Target, a CYTH domain-containing protein from Bacillaceae: MHQEIEIELKNLLTAAEFATVRAAFGLDDGAFFRQENYYFDTSSFALKEQAAALRIRAKEGRFTLTLKQTRADGSLLETHESITPSEAEALLAGAPLRGTIAVLLSEMGVNPQEVRYFGSLVTDRAEWPHEGGTLCLDHNRYLQREDYELEYEVDHVEAGEKRFLRLLGALGIPRRPAPNKIARFYARKKEMEERR

Starting binder, a 119-residue nanobody: QVQLQESGGGLVQAGGSLRLSCAASGTIVSVTDMGWYRQAPGKQREWVAGIYGSGRLEYADFVKGRFTISRDNAKNTVFLQMNSLKPEDTAVYYCNRGFQPRGRNRNPWGKGTQVTVSS

The site had two main patches. The binder's CDR1 lay against target A24 and F25, at the end of a helix, and the following loop residue, G26. CDR2 gathered around target E131, in a loop between strand residue H130 and a helix bearing R166. Numbering is sequential along each chain, not by an antibody scheme. Binding was never measured; all structures and outcomes are computed predictions.

## Round 1: Y52K and G53Y

Y52K with G53Y, both in CDR2, strongly destabilized the modelled complex. Binder Y52 had packed on target E131, and the G53 backbone had hydrogen-bonded to it. The variant had no reliable pose, so losing one ring could not be separated from adding another. The starting design remained the lead.

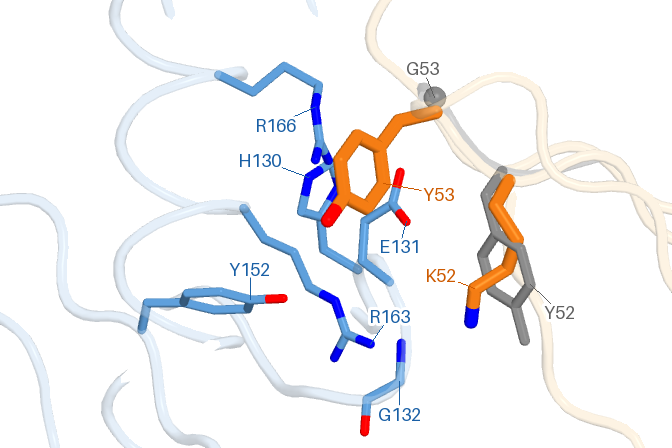
Y52K and G53Y laid onto the earlier pose near target H130, E131 and R166, with old side chains gray, new ones orange and target residues blue. In every panel, a dashed line is a polar contact in that particular model; the description keeps to bonds found in a majority of the models.

## Round 2: G26L and S54E

The prediction for G26L with S54E was much poorer binding, with no convincing placement. Binder G26, in CDR1, had shared a backbone hydrogen bond with target G26. In CDR2, S54 had hydrogen-bonded to target E131 through both backbone and side chain while packing on R166. A glutamate there may have been repelled by E131.

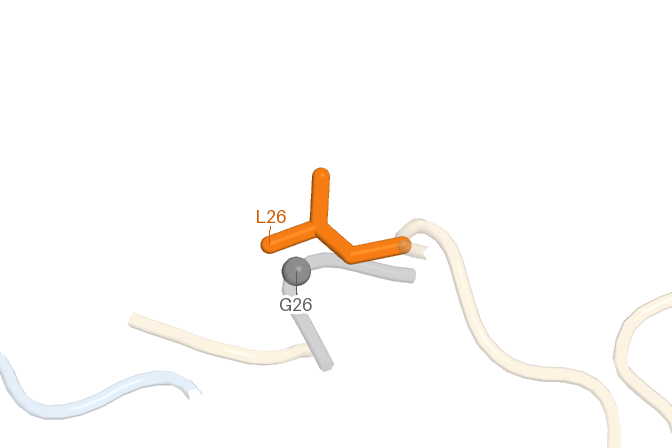
G26L laid onto the earlier pose, with no target residue near enough to draw.

## Round 3: G26Q and S54A

G26Q with S54A, compared with the current lead, was predicted to reduce affinity sharply. No dependable pose emerged. Alanine lacks the hydroxyl that bonded to target E131, while glutamine may not suit a backbone shape adopted by glycine. Either could explain the loss.

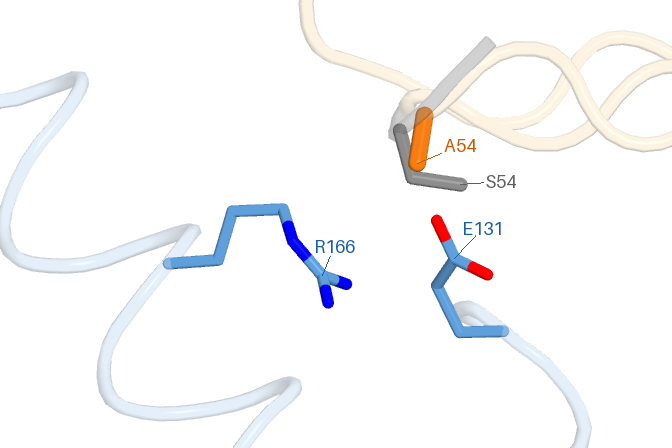
S54A with target E131 and R166.

## Round 4: G53H and R102G

According to the model, G53H with R102G likely enhanced binding. Binder H53 kept the backbone hydrogen bond to target E131 and added packing on H130, E131, R166 and L167, apparently filling space that glycine left open. Position 102, in CDR3, made no lasting contact before or after, though an indirect contribution was possible. Both mutations were carried forward.

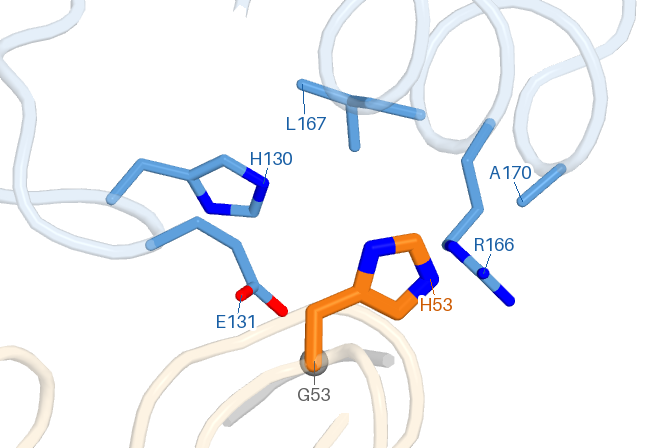
G53H among target H130, E131, R166 and L167.

## Round 5: T32M and R97Q

T32M with R97Q greatly destabilized the predicted complex, leaving its pose uncertain. In CDR1, T32 had packed on target F25; in CDR3, R97 had hydrogen-bonded to the backbone of target F25 and G26. Methionine may have been too long, or glutamine too short.

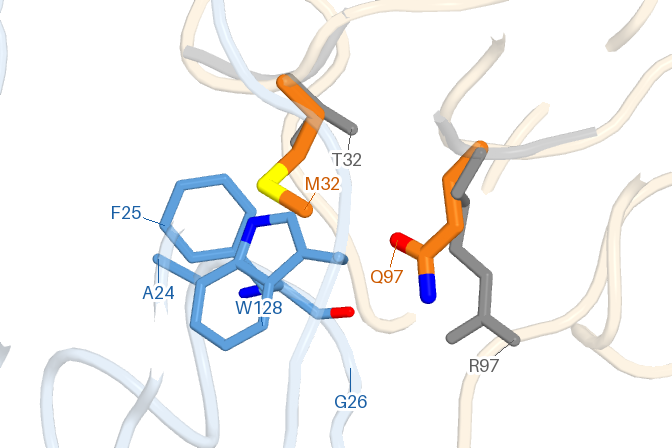
T32M and R97Q laid onto the earlier pose near target A24, F25, G26 and W128.

## Round 6: Y52R

For Y52R alone, the computed result was far poorer binding. The tyrosine had packed on target E131, and the arginine variant could not be placed reliably. Together with round 1, this suggested that a flexible positive side chain could not replace the flat ring, even beside an acid.

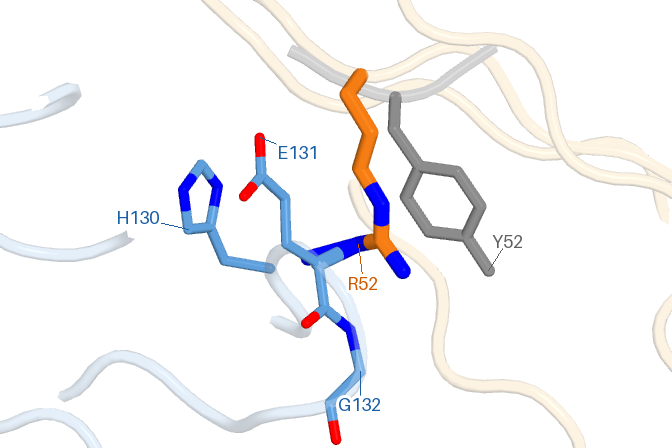
Y52R with target H130, E131 and G132.

## Round 7: R56A and G98K

Relative to the current lead, R56A with G98K was predicted to lower affinity markedly. In that lead, R56 of CDR2 formed a salt bridge with target E131, despite lying near the like-charged R163, and G98 of CDR3 only grazed target P129. The variant had no credible pose, perhaps because it lost the bridge or crowded P129.

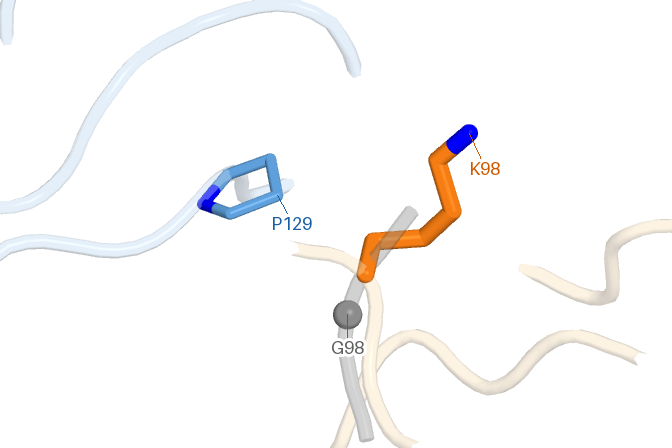
G98K laid onto the earlier pose beside target P129.

## Round 8: T32N

The model indicated that T32N likely strengthened binding. Asparagine packed on target F25 as threonine had, but its neighbours changed: binder T27 gained a hydrogen bond to the F25 backbone and V31 gained packing on target A24, while H53 lost its packing on E131. The small, unbranched amide may have let CDR1 settle against the helix end. T32N joined the lead.

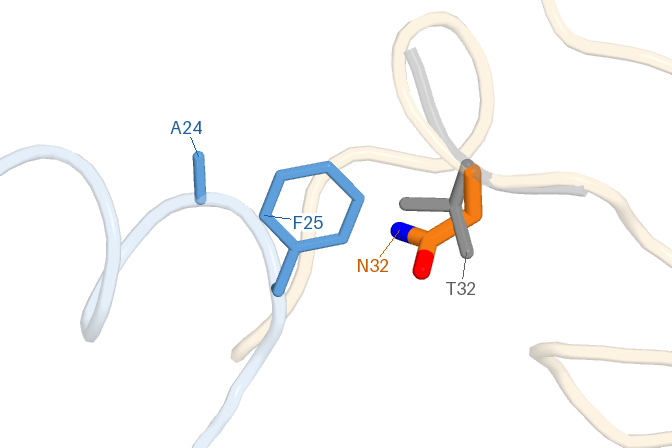
T32N with target A24 and F25.

## Round 9: G98L

G98L severely destabilized the modelled complex. The glycine's faint contact with target P129 gave way to no reliable pose at all. As this mutation stood alone, the position probably needed glycine's small size or backbone freedom, which would also fit G98K.

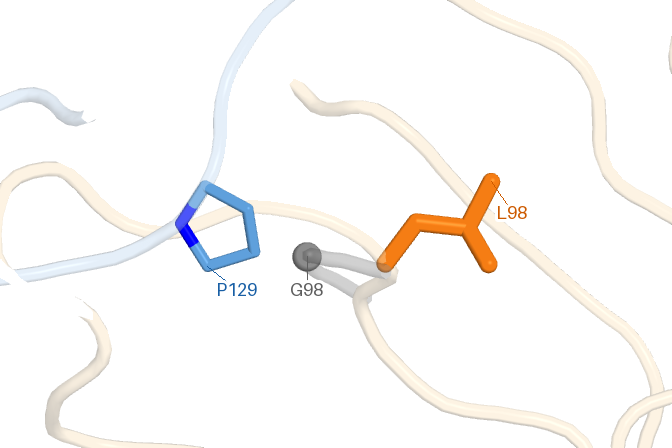
G98L laid onto the earlier pose beside target P129.

## Round 10: D33E and S54T

D33E with S54T gave much poorer predicted binding and no settled pose. Binder D33, in CDR1, had packed on target H130 and hydrogen-bonded to the E131 backbone, close to that residue's negative charge. S54 had bonded to E131 and packed on R166. Each mutation added just one carbon, suggesting little spare room at one or both positions.

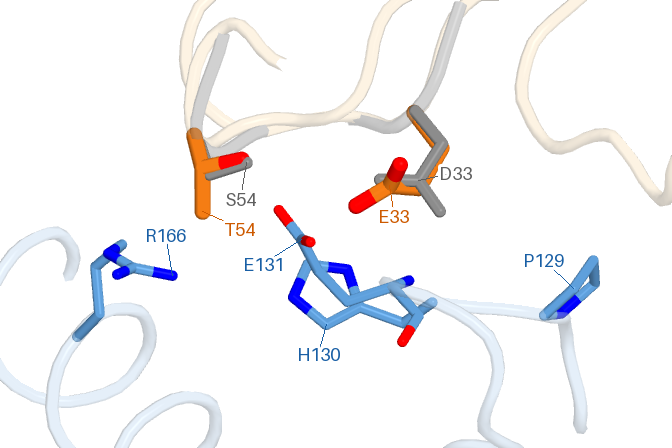
D33E and S54T laid onto the earlier pose near target H130, E131 and R166.

## Round 11: V31T and R97Y

V31T with R97Y was expected to reduce affinity far below that of the current lead. Binder V31, in CDR1, had packed on target A24 and F25, and R97 had bonded to the backbone of target F25 and G26. No trustworthy pose remained. Threonine may have brought an unwelcome hydroxyl to a nonpolar patch, but neither mutation was isolated.

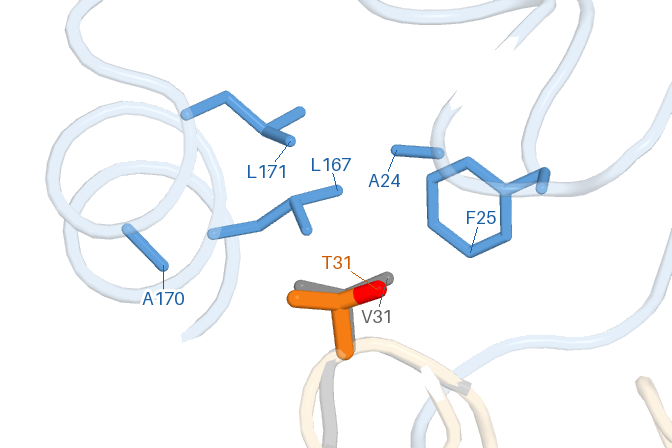
V31T laid onto the earlier pose near target A24, F25 and L167.

## Round 12: H53G and R56S

By the model's account, H53G with R56S likely diminished binding. Glycine retained the backbone bond to target E131 but lost the packing on H130 and R166, and serine lost the salt bridge to E131. Binder T27 also lost its bond to target F25. New packing of V31 on target L167 apparently did not compensate.

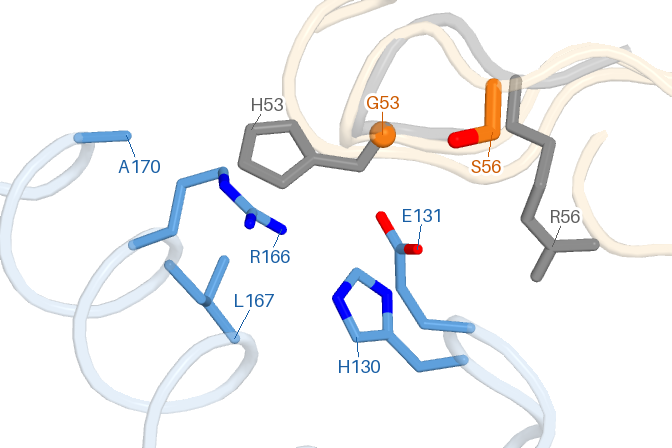
H53G and R56S with target H130, E131, R166 and L167.

## Round 13: R97Y and G103S

R97Y with G103S, both in CDR3, stabilized the predicted complex. Y97 kept the hydrogen bond to the target F25 backbone but not that to G26, and S103 brushed target P129, where glycine had made no steady contact. Binder R104 gained a salt bridge with target E60, and R106 packed on target L27 and W128. The T27 bond to F25 and the packing of binder Q100 on P129 were lost.

CDR3 appeared to have shifted onto a wider surface, although neither mutation could be credited alone. Tyrosine was evidently tolerated at 97 in this setting, making V31T the likelier cause in round 11. Both mutations were carried forward.

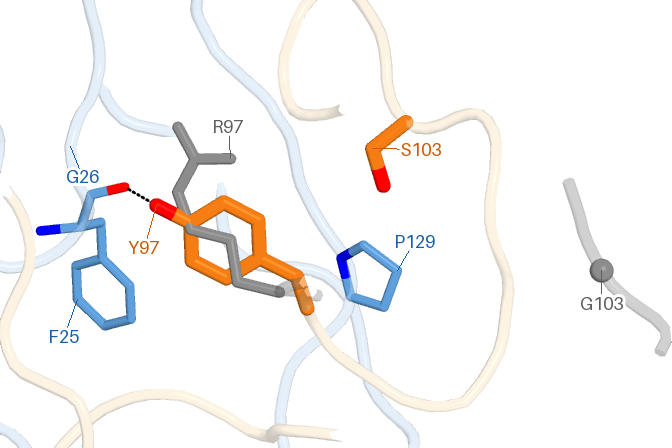
R97Y and G103S with target F25, G26 and P129.

## Round 14: H53S and Q100P

H53S with Q100P left predicted binding about the same. Serine kept the backbone bond and packing at target E131 but lost H130 and R166, and binder S54 also lost R166. In CDR3, P100 packed on target P129, which glutamine had no longer been touching steadily. This gain may have offset the losses. The current lead was retained.

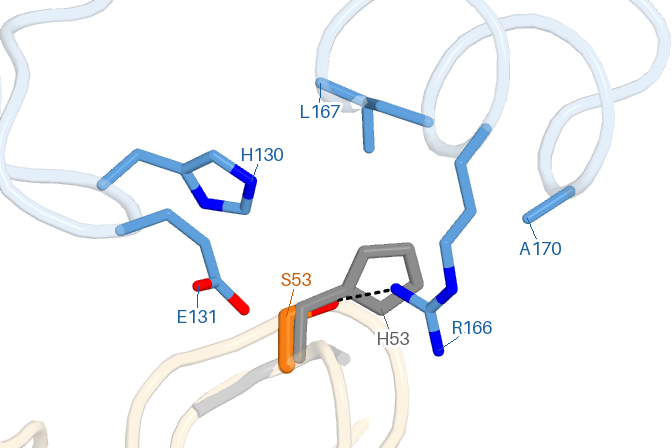
H53S with target H130, E131 and R166.

## Round 15: H53G and N105S

Against the current lead, H53G with N105S was predicted to weaken binding greatly. G53 kept only its backbone bond to target E131. Binder N105, in CDR3, had hydrogen-bonded to the target G30 backbone and packed on G30 and A31, whereas the shorter serine made no steady contact. The Y97–F25 bond, R104–E60 bridge and R106–L27 packing also disappeared, suggesting that N105 helped anchor CDR3, though H53G may have shared responsibility.

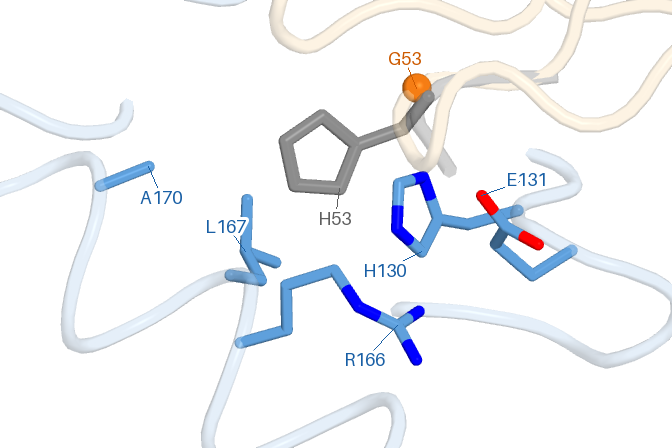
H53G with target H130, E131 and R166.

## Final design and target preferences

The best design came from round 13 and carried T32N, G53H, R97Y, R102G and G103S: QVQLQESGGGLVQAGGSLRLSCAASGTIVSVNDMGWYRQAPGKQREWVAGIYHSGRLEYADFVKGRFTISRDNAKNTVFLQMNSLKPEDTAVYYCNYGFQPGSRNRNPWGKGTQVTVSS

Its interface was modelled with confidence, and its predicted binding was far better than that of the starting design.

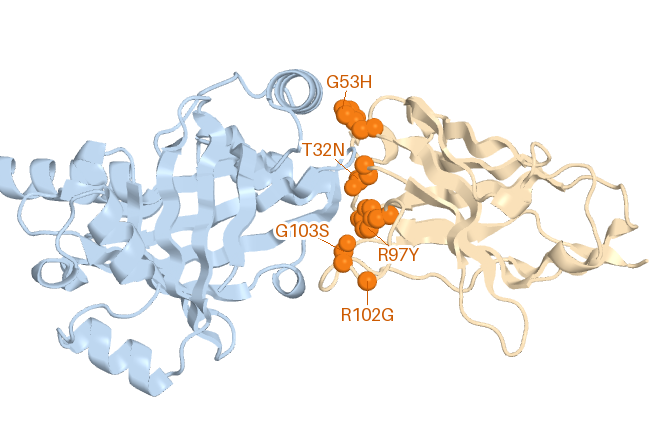
The final complex, target pale blue and binder pale orange, with side chains that differ from the start as orange spheres.

The predictions favored three contact regions. At target A24 and F25, they favored nonpolar packing from binder I28 and V31, with hydrogen bonds to the target backbone from T27, I28, N32 and Y97. Around target H130, E131 and R166, they favored a short acid at 33, an aromatic ring at 52, a small hydroxyl at 54, and histidine over glycine at 53, where serine was tolerated alongside Q100P. In CDR3, they favored arginines at 104 and 106, reaching target E60, L27 and W128, and an asparagine at 105 against target G30 and A31.

The clearest changes to avoid were arginine at binder position 52 and leucine at 98, each tested alone. Replacing binder G26, V31, D33, S54, R56 or N105 was also disfavored, but only in paired mutations, so their individual importance remained uncertain.